A binder for this site on a PqqD family protein from an Oscillospiraceae bacterium has to satisfy several kinds of chemistry at once. A stretch of target backbone offers hydrogen bonds, while the neighbouring helices mix hydrophobic side chains with acidic ones, which are costly to bury without a polar partner.

The target sequence was MKIKDTFVLSEIGGSYIVIPTGVETVDLNGMITLNETGYFMWNKMQNDITKDELIDEFLKEYNVDREVVSADIDEFVSSLKTIGAICE

The starting binder, a 125-residue nanobody, was QVQLVESGGGLVQAGGSLRLACIASGRTSSIYAMAWFRQAPGKEREFVAAIRWSSGVTYYGESVKGRFTISRDNAKNTVYLQMNRLKPEDTAVYFCAAETSWGILTEDESDYNFWGQGTQVTVSS

Backbone model:
Amino acid sequence: MKIKDTFVLSEIGGSYIVIPTGVETVDLNGMITLNETGYFMWNKMQNDITKDELIDEFLKEYNVDREVVSADIDEFVSSLKTIGAICE
Amino acid sequence: QVQLVESGGGLVQAGGSLRLACIASGRTSSIYAMAWFRQAPGKEREFVAAIRWSSGVTYYGESVKGRFTISRDNAKNTVYLQMNRLKPEDTAVYFCAAETSWGILTEDESDYNFWGQGTQVTVSS
Repeated sequence: MKIKDTFVLSEIGGSYIVIPTGVETVDLNGMITLNETGYFMWNKMQNDITKDELIDEFLKEYNVDREVVSADIDEFVSSLKTIGAICE
Repeated sequence: QVQLVESGGGLVQAGGSLRLACIASGRTSSIYAMAWFRQAPGKEREFVAAIRWSSGVTYYGESVKGRFTISRDNAKNTVYLQMNRLKPEDTAVYFCAAETSWGILTEDESDYNFWGQGTQVTVSS
């Protein structure tokens, strides 16, 4: 799984907003806003990565449960698919 | 932008139960997760529990696992903390917190950018 290169982050006030760069119309009320751990996940998904590899990257950097991180990844991927930002 | 108000604190005997509530207002559509933290006198603030707003996935601190239950009512913009089998060690100010920038569900208080004023829970022996 990989994030399309037509989506970028814009840093605003210590947060990161996911913005399409293509022809898509942007509704800022529905845009994804990321904190530092969301930014970490975004960066790991700039190149093709499996879910298991992504979990392992998080377990290296953060003190979190595998099951909790697994569920968070599923939620993030679902949100990216909804806005059309995921390459399968 | 988001305001959080806790309620339900009080004095209770050891072994008893309390239910805390936290009502969110303002731009509540931006909430990704809510959590409870607590701070006893002279101690650092401690993670208690968190819940993912959309999915209902929960995460508990080890000291409360099996005794406390976090839940939410999205229609009322409210999160609850059911506290059972309370111990004197649970005595603290309990804070509600919200995450409005998406990130993984962690124990790190720095990931929560809105906070309530706290509600006192006192457990007597």

None of these binders was made or assayed, so structures and outcomes alike are computed predictions. Residues are numbered sequentially along each chain, without an antibody scheme.

In the starting model, the binder's CDR3 made most of the contacts. Its Trp102 paired backbones with target Thr33 and Asn35, and its Ile104 lay against target Phe58, Tyr62 and Val64. From CDR2, Arg52 formed salt bridges with target Asp72 and Glu75. Each step was made on the best design so far, the baseline, and judged against it.

Predicted binding strength for the first variant, W102M with D111T, seemed level with the baseline. Trp102 had rested on target Leu34, Gly38, Met41, Asp72 and Phe76 and hydrogen-bonded to Glu75. Methionine kept the backbone pairing, Leu34 and Phe76, but otherwise turned to target Ile32, Ser79 and Leu80. Binder position 111, also in CDR3, stayed peripheral. The pose shifted and CDR2 traded polar contacts, so gains may have offset losses. Neither edit was kept.

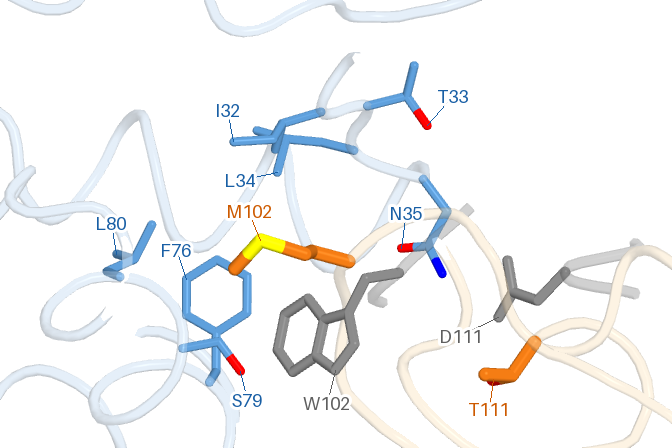
W102M and D111T near target Leu34, Asn35 and Phe76, with old side chains gray, new ones orange and target residues blue. Here and below, any dashes link polar atoms that lie close in one sampled model; a bond that most other predictions lack is treated as absent in the text.

Here is what S55L with G103V did to the modelled binder: it lowered affinity sharply. Ser55 in CDR2 had only grazed target Glu75, and Gly103 in CDR3 had brushed target Asn35, Thr37 and Gly38. The variant could not be placed reliably and was dropped. A branched side chain between Trp102 and Ile104 might crowd the loop, though the edits were not separated.

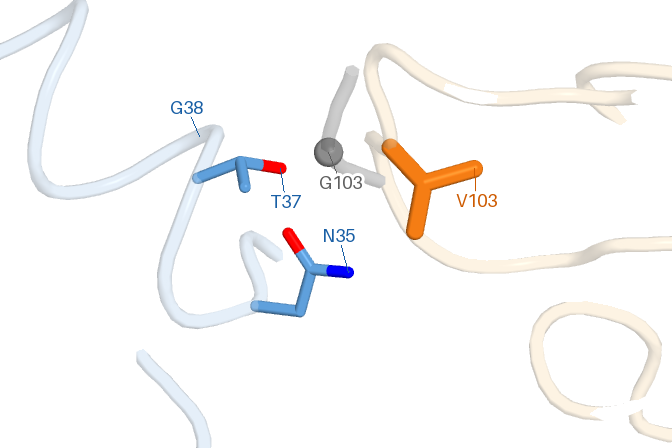
G103V beside target Asn35, Thr37 and Gly38.

In this binder, G103S alone reduced predicted binding and was discarded. Serine made only light contact itself, but its surroundings changed. Binder Tyr32 gained a hydrogen bond to the backbone of target Thr33, while Glu99, Ile104 and Leu105 lost their holds on target Asn35, Tyr62 and Val68, respectively. I would infer that even a small side chain here disturbs the seating of the loop.

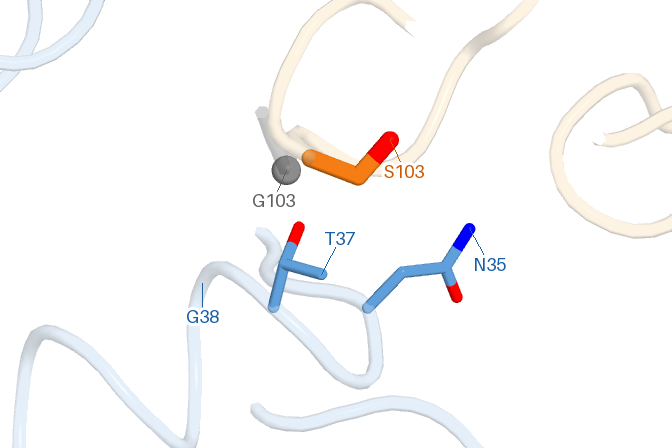
G103S with target Asn35, Thr37 and Gly38.

W102F probably left the binder holding the target about as tightly, according to the prediction. Phenylalanine preserved the backbone pairing and the packing against target Leu34, Asp72 and Phe76. It gave up target Gly38 and Met41 and, lacking the indole NH, touched Glu75 without a hydrogen bond. A smaller hydrophobic ring apparently sufficed, but with nothing gained, Trp102 stayed.

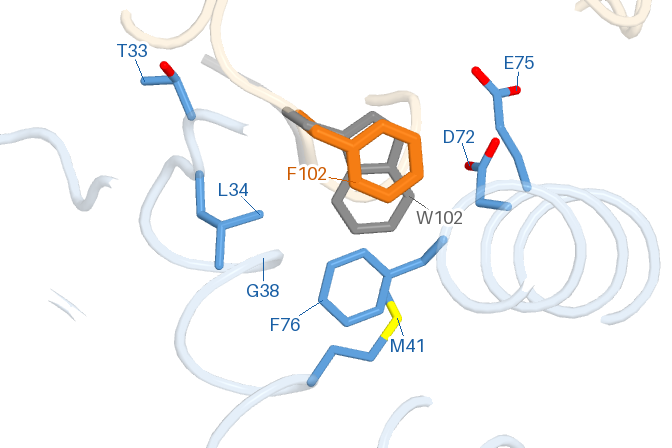
W102F among target Leu34, Met41, Glu75 and Phe76.

For the modelled complex, S101T with W102N was a strongly affinity-reducing change. Binder Ser101 had lain along target Thr33, Leu34 and Asn35 and hydrogen-bonded to Ser15. No dependable arrangement emerged for the variant, so there were no new contacts to read. Small, polar asparagine would plausibly cover target Leu34 and Phe76 poorly, although threonine's extra methyl could also have interfered. Both edits were set aside.

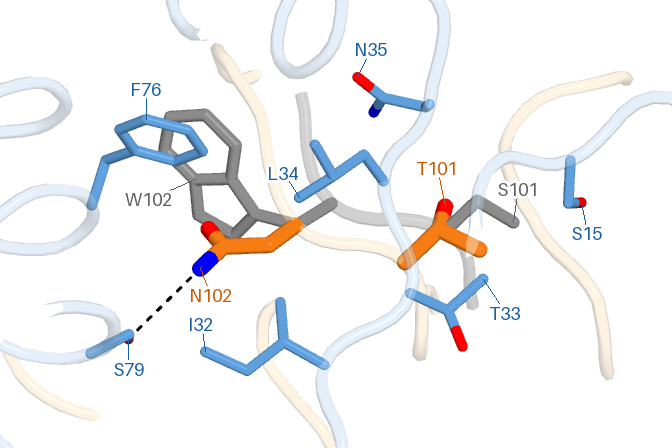
W102N and S101T near target Ser15, Leu34 and Phe76.

Computed binding strength for the Y59F variant looked much like the baseline's. This CDR2 tyrosine had leaned on target Asp65 and Val68. Without its hydroxyl, the ring kept only Asp65, while binder Val57 picked up Val68 and Ile104 slipped off target Val64. The hydroxyl seemed to matter little, and the baseline stood.

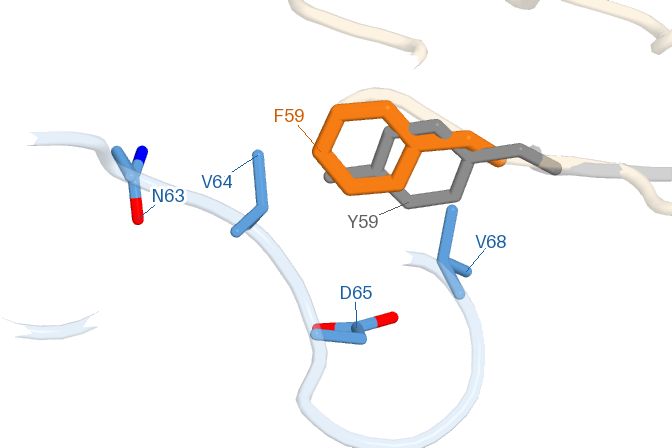
Y59F alongside target Val64, Asp65 and Val68.

What S101M with W102H did was lower the predicted affinity. Met101 still lay along the same target segment but lost the hydrogen bonds to Ser15 and Asn35. His102 kept the backbone pairing and target Phe76, and reached Ile32 and Ser79, yet left Leu34. Binder Arg52 also lost its salt bridge to target Glu75. Methionine and phenylalanine at 102 had both retained Leu34, which suggests that hydrophobic cover there matters, but either edit could have been responsible. Neither went forward.

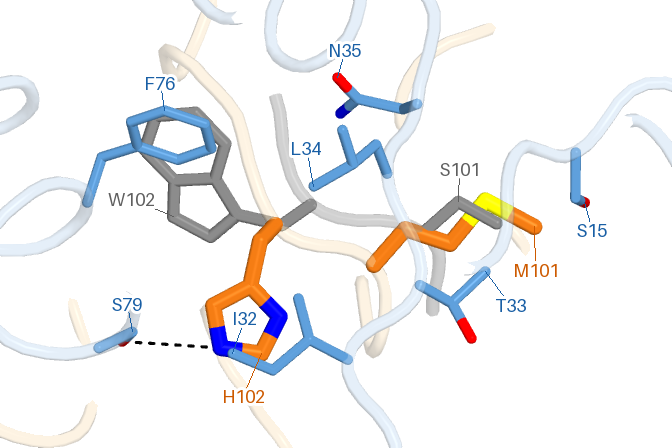
W102H and S101M with target Ser15, Ile32, Leu34, Phe76 and Ser79.

In this nanobody, T100V did not appreciably alter computed binding. Threonine and the similarly shaped valine both just skimmed target Thr33, so this CDR3 position probably had little use for a hydroxyl. Binder Leu105 lost contact with target Val68 at no evident cost. Thr100 remained.

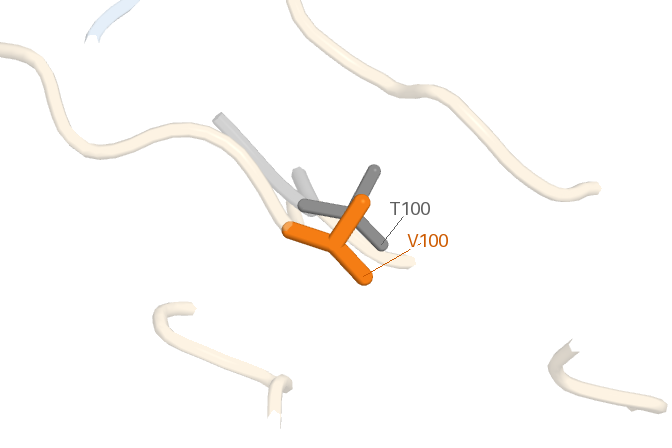
T100V, with no target residue near enough to be drawn.

L105I most likely left the modelled binder bound just as tightly. Isoleucine lost leucine's packing against target Val68 but preserved the backbone hydrogen bond to Asp72. At this CDR3 position the main chain seemed to count for more than the exact side-chain shape. The edit was not adopted.

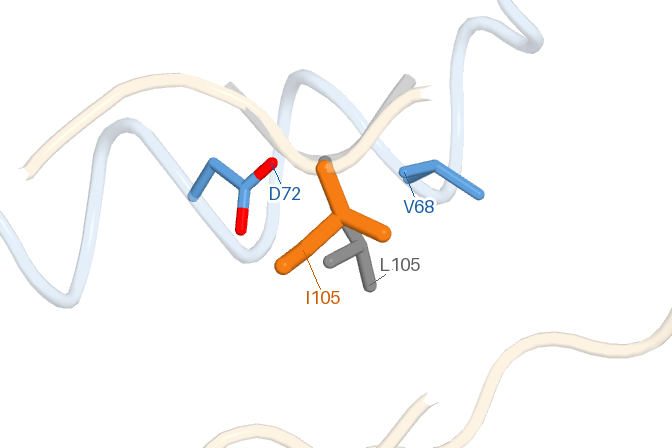
L105I next to target Val68 and Asp72.

In the complex, S101A with N113D was predicted to be an affinity-enhancing change. Alanine gave up the hydrogen bond to target Ser15 while keeping the packing along Thr33, Leu34 and Asn35 and the backbone bond to Asn35. Binder position 113, late in CDR3, had no persistent target contact as either residue. The contacts did not explain the gain, and both edits entered the new baseline.

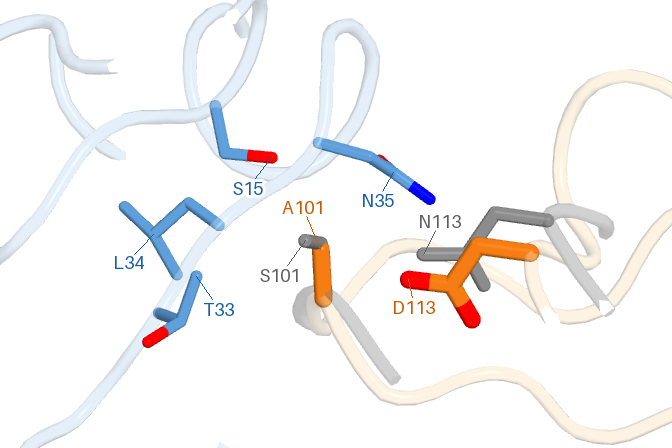
S101A and N113D, with target Ser15, Thr33, Leu34 and Asn35.

Expected binding strength for the G103P variant fell far below that baseline. Where glycine had sat lightly against target Asn35, Thr37 and Gly38, proline yielded no trustworthy bound model. Proline adds bulk, restricts the backbone and removes its NH. Together with serine and valine, this suggested that the loop needs glycine's small size or conformational freedom. Gly103 was retained.

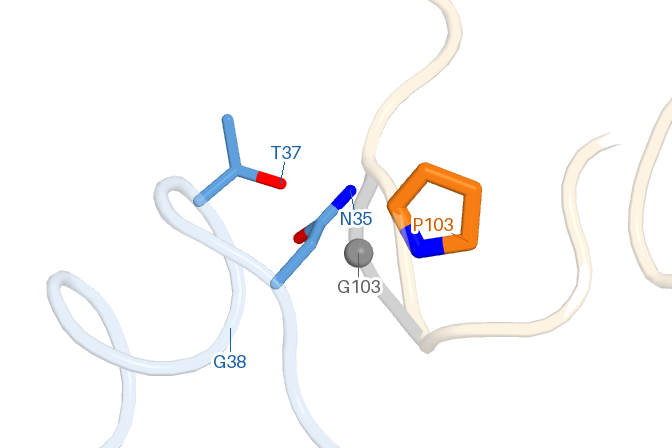
G103P near target Asn35, Thr37 and Gly38.

The effect of V57T with E99R was to lower predicted affinity steeply. Binder position 57 in CDR2 stayed in marginal contact with target Ala71. In CDR3, Arg99 lost glutamate's hydrogen bond to target Asn35, and the bonds from binder Ala101 to Asn35 and from Trp102 to target Glu75 went too. A long, positive side chain may have unsettled the loop, though Thr57 could not be cleared. The pair was rejected.

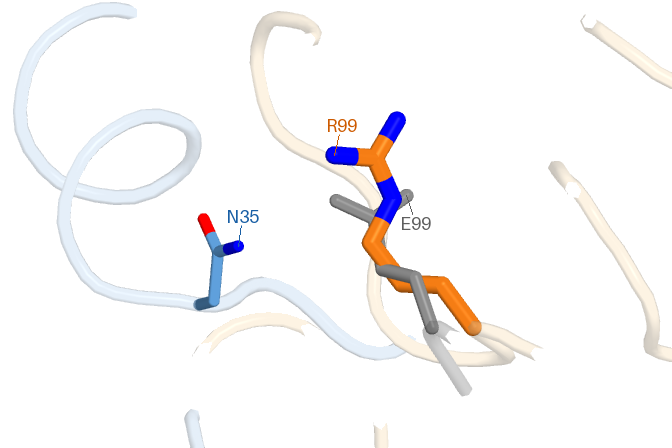
E99R beside target Asn35.

In this binder, I104R weakened modelled binding. Arginine kept the backbone hydrogen bond to target Thr37 and still lay against Thr37, Phe58, Tyr62 and Val64. It lost isoleucine's contact with target Asp72, however, and formed no salt bridge there. Placing an unpaired charge in largely hydrophobic surroundings was the likely cost, and Ile104 stayed.

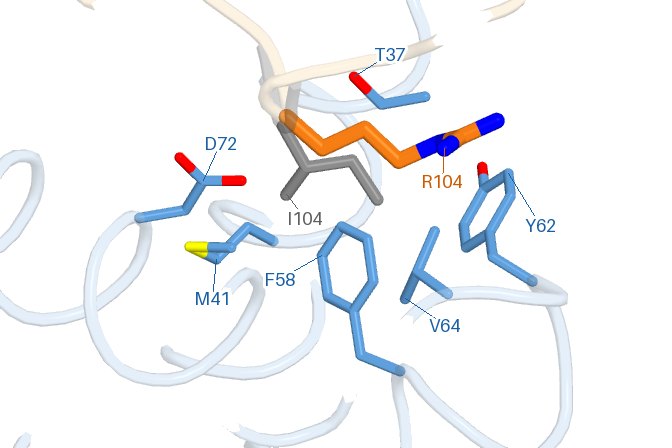
I104R among target Thr37, Phe58, Tyr62, Val64 and Asp72.

S55H with I104H left the binder, by prediction, holding the target far less tightly. His55 settled against target Glu75. His104 hydrogen-bonded to target Asp72 and reached Val69, but stopped packing against Thr37 and Tyr62. As with arginine, a polar group seemed a poor substitute for isoleucine, even with a new hydrogen bond, although His55 may have shared the blame. Neither edit was retained.

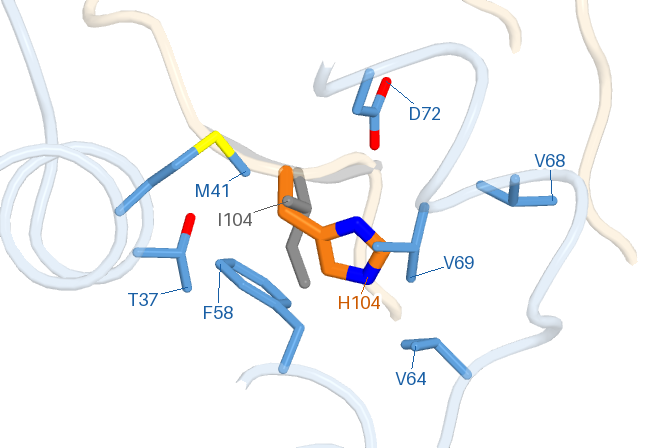
I104H with target Thr37, Phe58, Val64, Val69 and Asp72.

For the computed complex, the reversion A101S was an affinity-neutral change. Serine restored the hydrogen bond to target Ser15 and kept the other contacts, so either small residue appeared to serve. This variant differed from the start only by N113D, which pointed to Asp113 as the likelier source of the earlier gain, perhaps through an effect on the loop itself. The baseline kept Ala101.

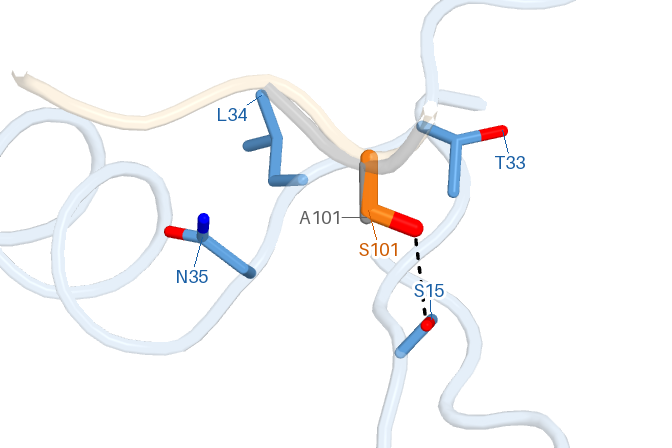
A101S alongside target Ser15, Thr33, Leu34 and Asn35.

Predicted binding strength for the E99M variant came out higher than for the baseline. Methionine gave up glutamate's hydrogen bond to target Asn35 and only brushed that residue, while binder Asp111 gained a backbone hydrogen bond to it. A neutral side chain may sit more comfortably at this edge than either glutamate or arginine, letting the loop satisfy Asn35 another way. The edit was carried forward.

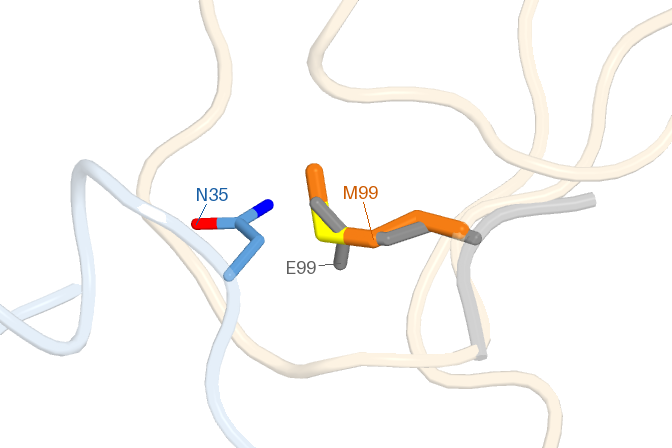
E99M next to target Asn35.

The best design overall thus carried E99M, S101A and N113D. Its predicted binding was far better than that of the starting nanobody, with moderate confidence in the modelled interface.

Its sequence was QVQLVESGGGLVQAGGSLRLACIASGRTSSIYAMAWFRQAPGKEREFVAAIRWSSGVTYYGESVKGRFTISRDNAKNTVYLQMNRLKPEDTAVYFCAAMTAWGILTEDESDYDFWGQGTQVTVSS

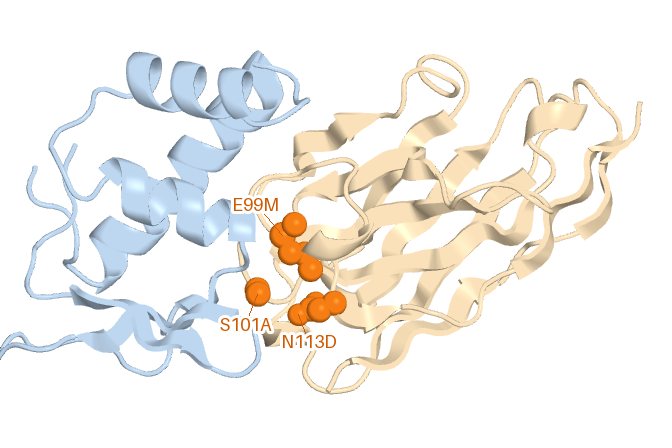
The whole final complex, with the target pale blue, the binder pale orange and side chains that differ from the start as orange spheres.

For this target, the predictions favored a CDR3 whose backbone hydrogen-bonds to target Thr33, Asn35, Thr37 and Asp72, with hydrophobic anchors on either side of Gly103. Binder position 102 suited a large nonpolar side chain over target Leu34 and Phe76, with phenylalanine doing about as well as tryptophan, and position 104 suited isoleucine against target Phe58, Tyr62 and Val64. Around them, the models preferred alanine or serine at binder position 101, neutral methionine at 99 and probably aspartate at 113. Binder Arg52 and Ser54 supplied polar partners for the target's acidic helix, though neither was varied.

The predictions argued against replacing Gly103 or putting a charge at 104. Less certainly, since those edits came in pairs, they also disfavored polar residues at either anchor and arginine at 99. Side-chain hydrogen bonds alone were a poor guide, since several were lost or gained without predicted binding following suit.